# Substitutions in a nanobody directed at a *Faecalitalea cylindroides* toxin

The target was the toxin component of a toxin-antitoxin system from *Faecalitalea cylindroides*.

Target sequence (possibly a single domain): MFKKLKEIGQHTSDIECILVVGSVATGTNTIGSDLDIMIITANKSFLVQDKSFIEYFGIVINSKIEYYSACTSIRVWYQDENEIEFGMVDPSWISLPLDSGTRKVLTEGYKIIIDKKHYCQNLPL

Starting nanobody, numbered sequentially along the chain: QLQLVESGGGLVQAGGSMRLSCAASRNAIINSMGWHRQAPGKQRELVAKIFDKLPLYADSVKGRFTISRDNTKNTVYLQMNSLKVEDTAVYYCAAFDSRTNQEYWGQGTQVTVSS

All structures and changes in binding described here were predicted, not measured.

## Phe51 to Arg

Changing binder Phe51 to Arg was expected to reduce affinity sharply relative to the starting design, which remained the running best. This CDR2 phenylalanine lay among target Thr12, Phe46, Leu47, Asp50, Ser52 and Phe53. The mutant could not be placed reliably, possibly because a flexible, charged side chain suited this partly hydrophobic site poorly despite the nearby aspartate.

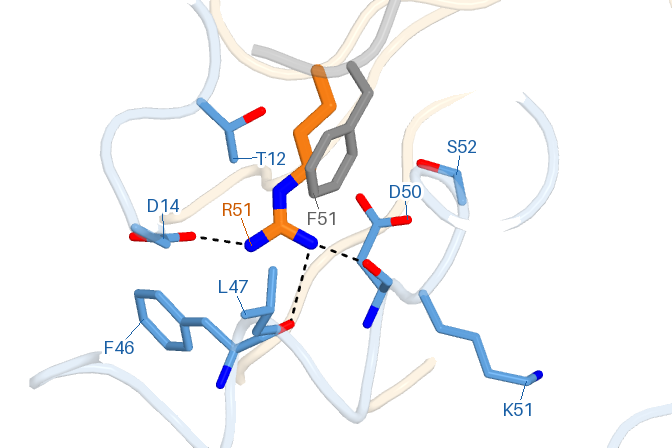
Phe51 to Arg, with the old side chain in gray, the new one in orange and target residues, including Phe46, Leu47 and Asp50, in blue. Each close-up shows one of several predicted models, with close polar atoms joined by dashes; some don't hold up in repeat predictions, and the text doesn't count them.

## Asn101 to Ser

The Asn101 to Ser mutant ranked about level with the running best and was not kept. In CDR3, asparagine rested against target Gln49, which the shorter serine only grazed. That contact therefore seemed to contribute little.

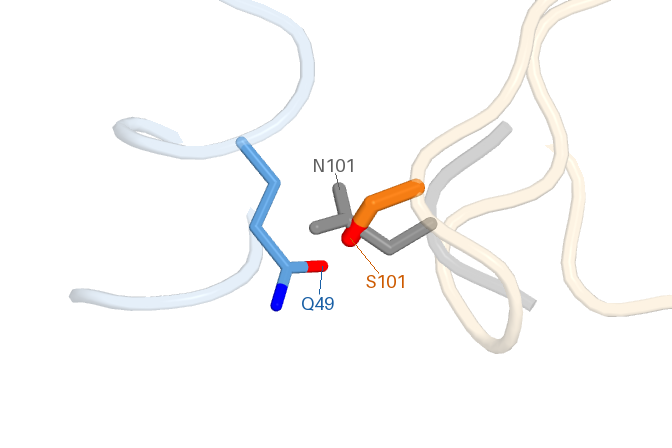
Asn101 to Ser beside target Gln49.

## Asn101 to His

With Asn101 changed to His, the design ranked worse and was set aside. Asparagine had touched target Gln49, but the mutant's binding mode was uncertain. Since serine was tolerated, the larger ring may have been difficult to accommodate.

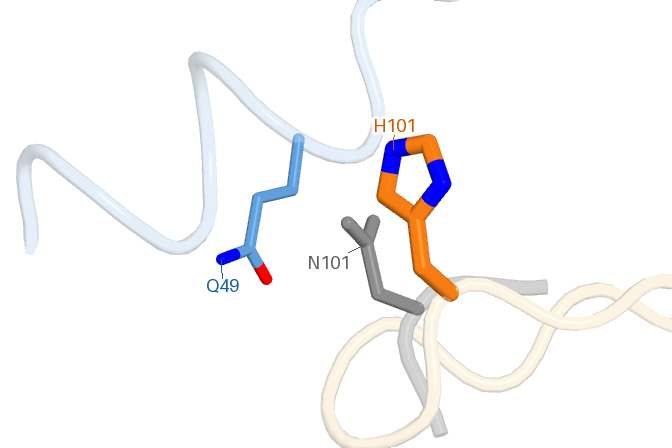
Asn101 to His beside target Gln49.

## Lys49 to Phe

Lys49 to Phe was predicted to destabilize the complex greatly and was rejected. The CDR2 lysine formed a hydrogen bond with target Ser52 and a salt bridge with target Glu55. No dependable structure emerged for the mutant, but phenylalanine can supply neither interaction, which probably explained the penalty.

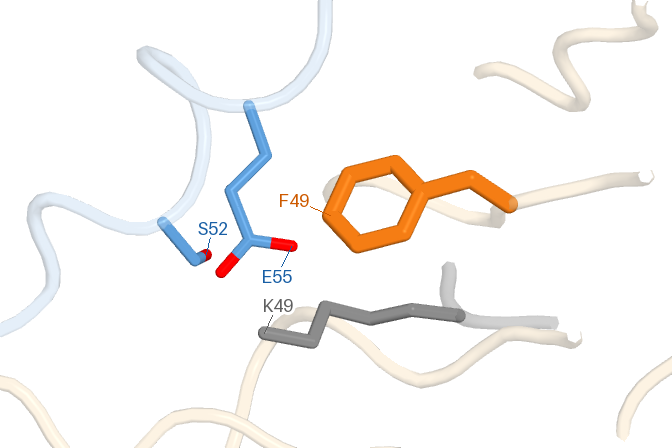
Lys49 to Phe near target Ser52 and Glu55.

## Ser32 to Lys

The Ser32 to Lys mutant ranked far below the running best. This CDR1 serine hydrogen-bonded to target Asp50 and Ser52, and its backbone also bonded to that aspartate. The mutant's position was unresolved. Although lysine complements an acidic residue in charge, it was probably too long to replace a small hydroxyl side chain at close range.

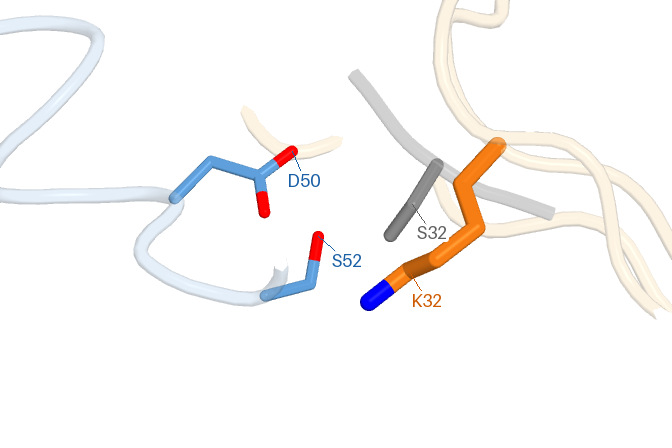
Ser32 to Lys near target Asp50 and Ser52.

## Phe51 to Ile

Phe51 to Ile was expected to reduce affinity substantially and was discarded. The original ring met target Phe46, Leu47 and Phe53, among others, while the mutant had no well-defined placement. Hydrophobicity alone appeared insufficient here, as branched isoleucine lacks the reach and flat face of a phenyl ring.

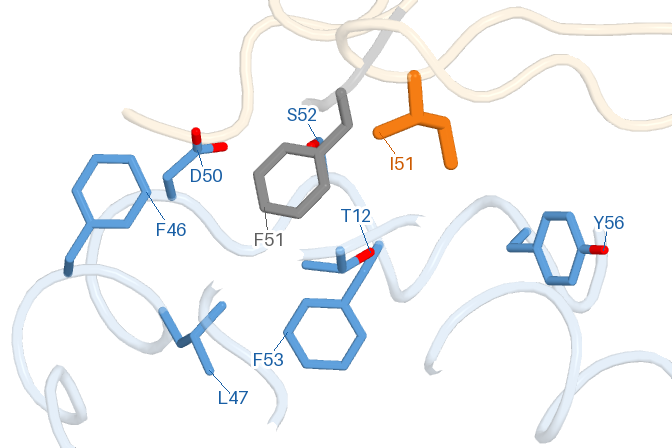
Phe51 to Ile among target Thr12, Phe46, Leu47 and Phe53.

## Leu54 to Met

The modelled interface deteriorated with Leu54 to Met, so leucine stayed. This CDR2 residue nestled against target Ile8, His11 and Tyr56. Methionine's contacts could not be assigned with confidence, but its longer, more flexible chain may have matched the patch less well despite being nonpolar.

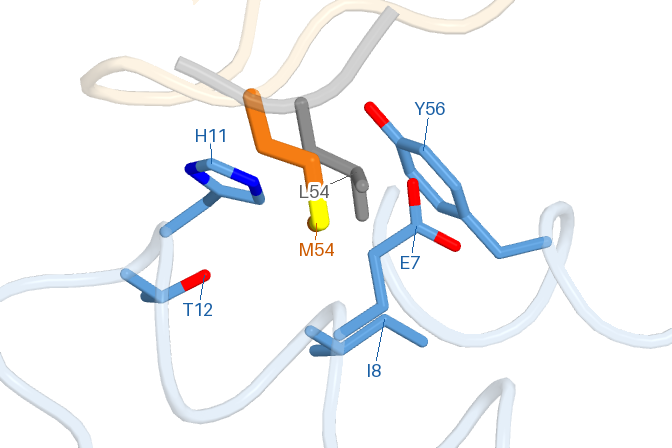
Leu54 to Met near target Ile8, His11 and Tyr56.

## Ser98 to His

Ser98 to His was expected to enhance affinity, and this mutant became the running best. The CDR3 serine had scarcely reached target Gln49. Histidine hydrogen-bonded to that glutamine and lay against target Ser45 and Phe46. The gain plausibly came from a side chain large enough to span the gap, offering both a ring surface and polar nitrogens.

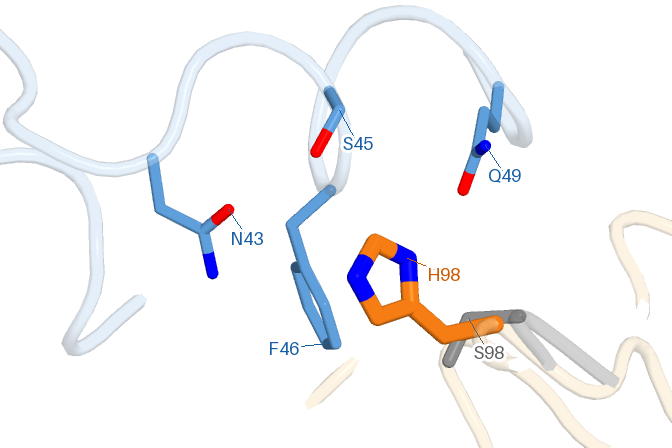
Ser98 to His near target Ser45, Phe46 and Gln49.

## Phe96 to Asp

Introduced alongside His98, Phe96 to Asp was predicted to destabilize the complex severely and was not retained. The CDR3 ring had leaned on target Gln49 and Asp50. The mutant's own arrangement was uncertain, but aspartate would likely remove packing surface and bring a negative charge close to target Asp50.

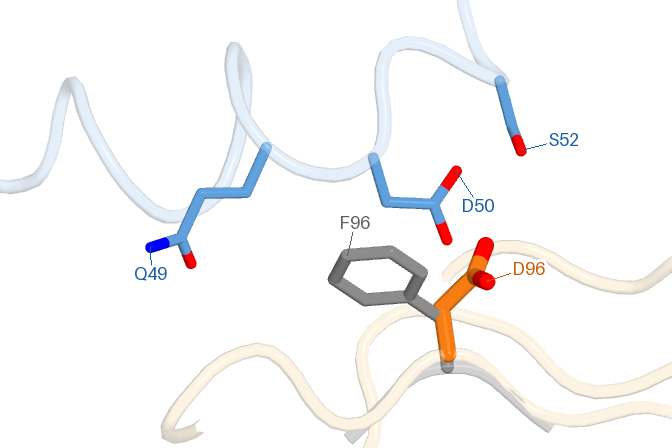
Phe96 to Asp, laid onto the earlier design's pose, with target Gln49, Asp50 and Ser52.

## Phe51 to Tyr

The Phe51 to Tyr mutant ranked better and became the running best, carrying His98 with it. Tyrosine preserved contact with target Asp50, Ser52 and Phe53, reached target Tyr56 and formed a hydrogen bond to the backbone of target Asp50. It gave up phenylalanine's contacts with target Thr12, Phe46 and Leu47.

Elsewhere, binder Asn31 lost its hydrogen bond to the target Phe46 backbone and its packing against target Asp50, and the backbone of binder Ser32 no longer bonded to that aspartate. Adding a hydroxyl while keeping the six-membered ring apparently outweighed these losses.

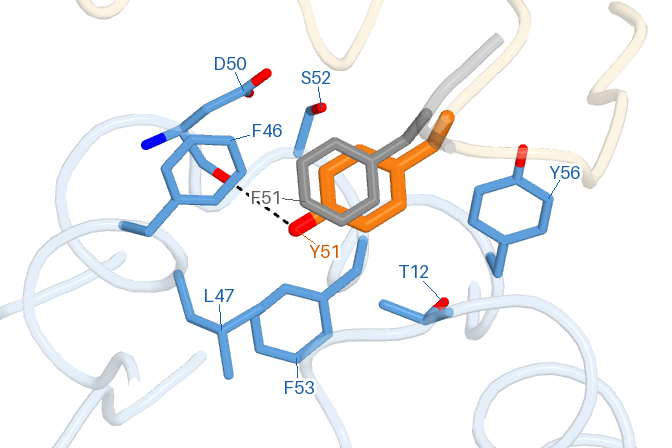
Phe51 to Tyr among target Asp50, Ser52, Phe53 and Tyr56.

## His98 to Leu

His98 to Leu was expected to reduce affinity, so histidine was kept. In the running best, it touched target Phe46 and Asp50 and hydrogen-bonded to target Gln49, whereas leucine retained only the Phe46 contact. Binder Lys49 gained a hydrogen bond to target Ser52, but binder Asn31 lost its packing against target Phe46. Nonpolar bulk at position 98 seemed unable to replace the polar interaction.

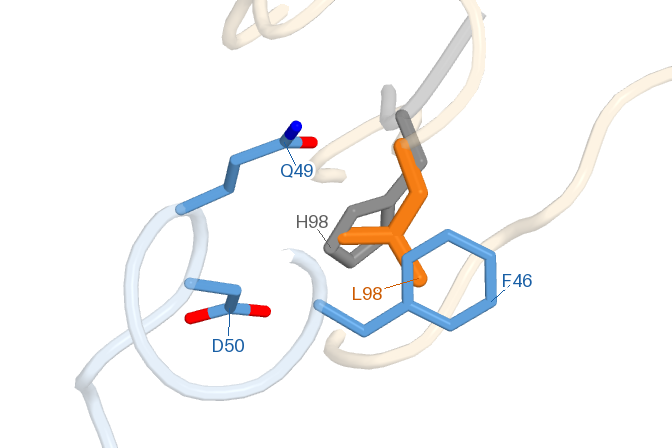
His98 to Leu near target Phe46, Gln49 and Asp50.

## Leu56 to Ile

Leu56 to Ile was predicted to stabilize the complex greatly, and joined Tyr51 and His98 in the running best. At this CDR2 position, both isomers sat against target Glu55 and Tyr56. Binder Lys49 gained a hydrogen bond to target Ser52, and binder Tyr51 came into contact with target Thr12. However, binder Leu54 lost contact with target Glu7, and framework Lys62 approached the like-charged target Lys4.

Branching nearer the backbone may have seated CDR2 more favorably, although these mixed changes did not clearly account for so large a gain.

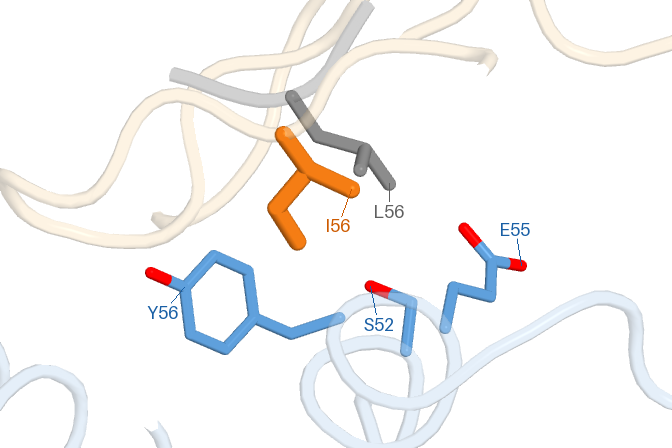
Binder Leu56 to Ile near target Ser52, Glu55 and Tyr56.

## Leu54 to Ile

The Leu54 to Ile mutant ranked far worse and was dropped. Leucine had fitted against target Ile8, His11 and Tyr56, but no trustworthy complex was obtained with its isomer. Together with the methionine result, this suggested that the patch was sensitive to side-chain shape.

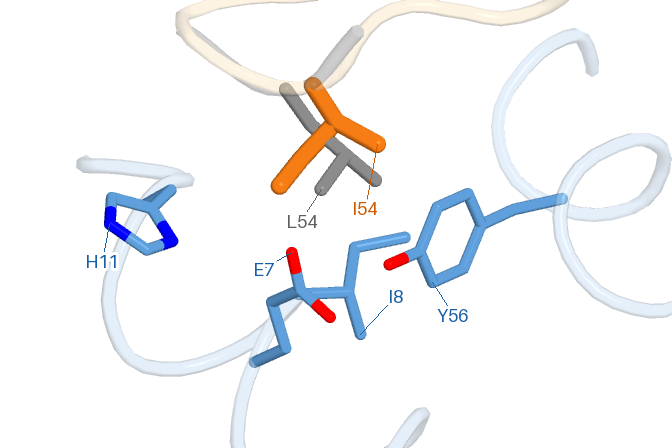
Leu54 to Ile near target Glu7, Ile8, His11 and Tyr56.

## Tyr51 to His

With Tyr51 changed to His, the modelled interface deteriorated markedly, and tyrosine was retained. It had contacted target Thr12, Asp50, Ser52 and Phe53 and bonded to the Asp50 backbone. The mutant's orientation remained unclear. Histidine's smaller, more polar ring probably filled the site less well than either phenylalanine or tyrosine.

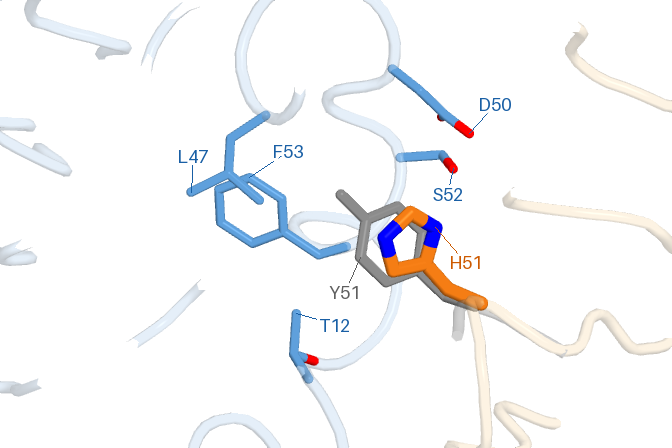
Tyr51 to His, laid onto the earlier design's pose, with target Thr12, Asp50, Ser52 and Phe53.

## Leu54 to Asn

Leu54 to Asn was expected to reduce affinity strongly and was not adopted. Leucine's contacts with target Ile8, His11 and Tyr56 had no reliably modelled counterpart in the mutant. Asparagine roughly resembles leucine in outline, so the patch seemed to need nonpolar character as well as a matching shape.

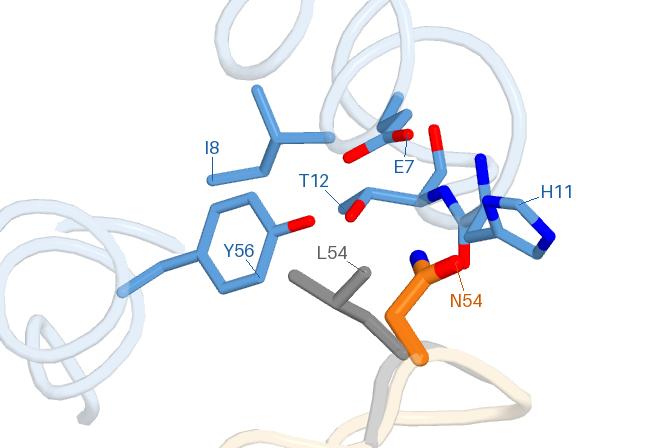
Leu54 to Asn, laid onto the earlier design's pose, with target Ile8, His11 and Tyr56.

## Lys53 to Glu

Lys53 to Glu left predicted affinity essentially unchanged, and the running best kept lysine. Either residue at this CDR2 position lay against target His11 and made a backbone-to-backbone hydrogen bond with it. In the mutant, binder Tyr51 also touched target Leu47. Charge reversal was probably tolerated because the hydrogen bond did not involve the side chain.

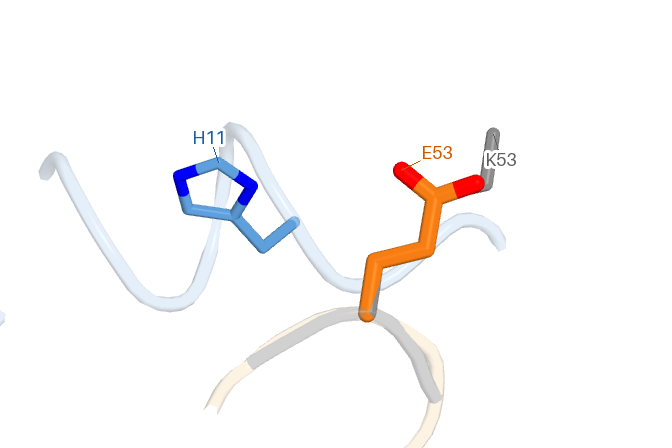
Lys53 to Glu beside target His11.

## Tyr51 to Thr

Tyr51 to Thr was predicted to destabilize the complex considerably and was rejected. Tyrosine had bridged target Thr12, Asp50, Ser52 and Phe53, while the mutant could not be positioned with any certainty. Threonine retained a hydroxyl but was presumably too short to reproduce the ring's packing or the bond to the target Asp50 backbone.

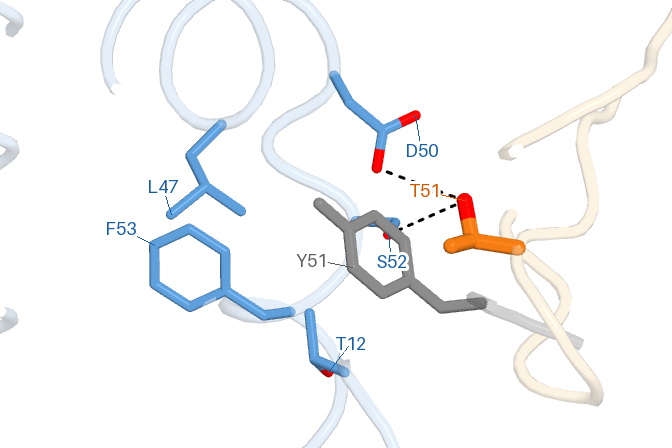
Tyr51 to Thr among target Thr12, Asp50, Ser52 and Phe53.

## His98 to Asn

The His98 to Asn mutant ranked worse, leaving the running best unchanged. Histidine rested on target Phe46 and hydrogen-bonded to target Gln49, whereas asparagine merely brushed the former and made no bond to the latter. A new hydrogen bond from binder Asn31 to target Asp50 evidently did not compensate. Taken with serine and leucine, this suggested that position 98 benefited from reach and polarity together.

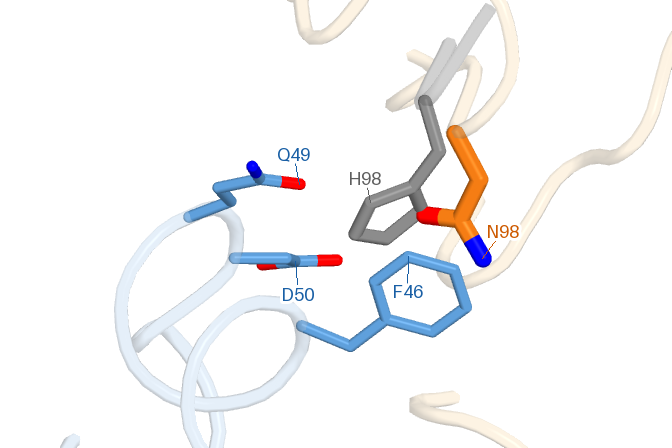
His98 to Asn near target Phe46, Gln49 and Asp50.

## Phe51 to Tyr, Leu56 to Ile and Ser98 to His combined

The best design overall carried these three substitutions. It ranked far better than the starting nanobody, and its interface was predicted with confidence.

Final sequence: QLQLVESGGGLVQAGGSMRLSCAASRNAIINSMGWHRQAPGKQRELVAKIYDKLPIYADSVKGRFTISRDNTKNTVYLQMNSLKVEDTAVYYCAAFDHRTNQEYWGQGTQVTVSS

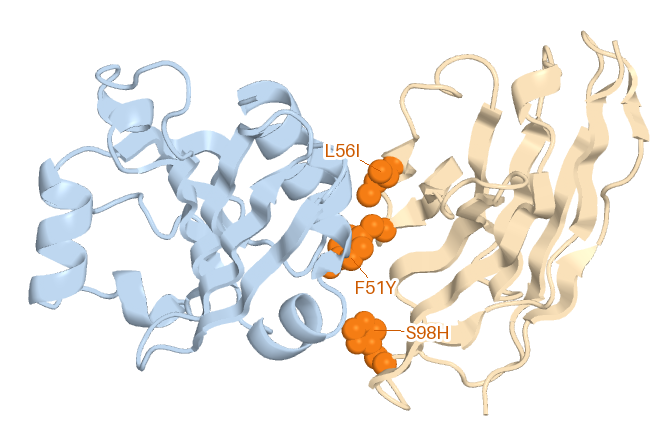
The final complex, with the target in pale blue, the binder in pale orange and the side chains that differ from the start as orange spheres.

The predictions favored an interface centered on the binder's CDR2. Position 51 called for a six-membered aromatic ring, preferably tyrosine with its bond to the target Asp50 backbone. Leucine was preferred at position 54, against target Ile8, His11 and Tyr56, and isoleucine at position 56, against target Glu55 and Tyr56. Binder Lys49 supplied a positive charge for target Glu55. Binder Asp52 hydrogen-bonded to target Ser13, although it was never varied.

Around this core, the models favored a small polar serine at binder position 32 beside target Asp50, phenylalanine at 96 over target Gln49 and Asp50, and histidine at 98 to engage both target Phe46 and Gln49. The binder tolerated glutamate at 53 and serine at 101.

The predictions argued against smaller or charged residues at binder position 51, even conservative replacements of Leu54, and residues at 98 offering only bulk or only polarity. They also disfavored lysine at 32, histidine at 101, aspartate at 96 and the exchange of Lys49 for an uncharged ring.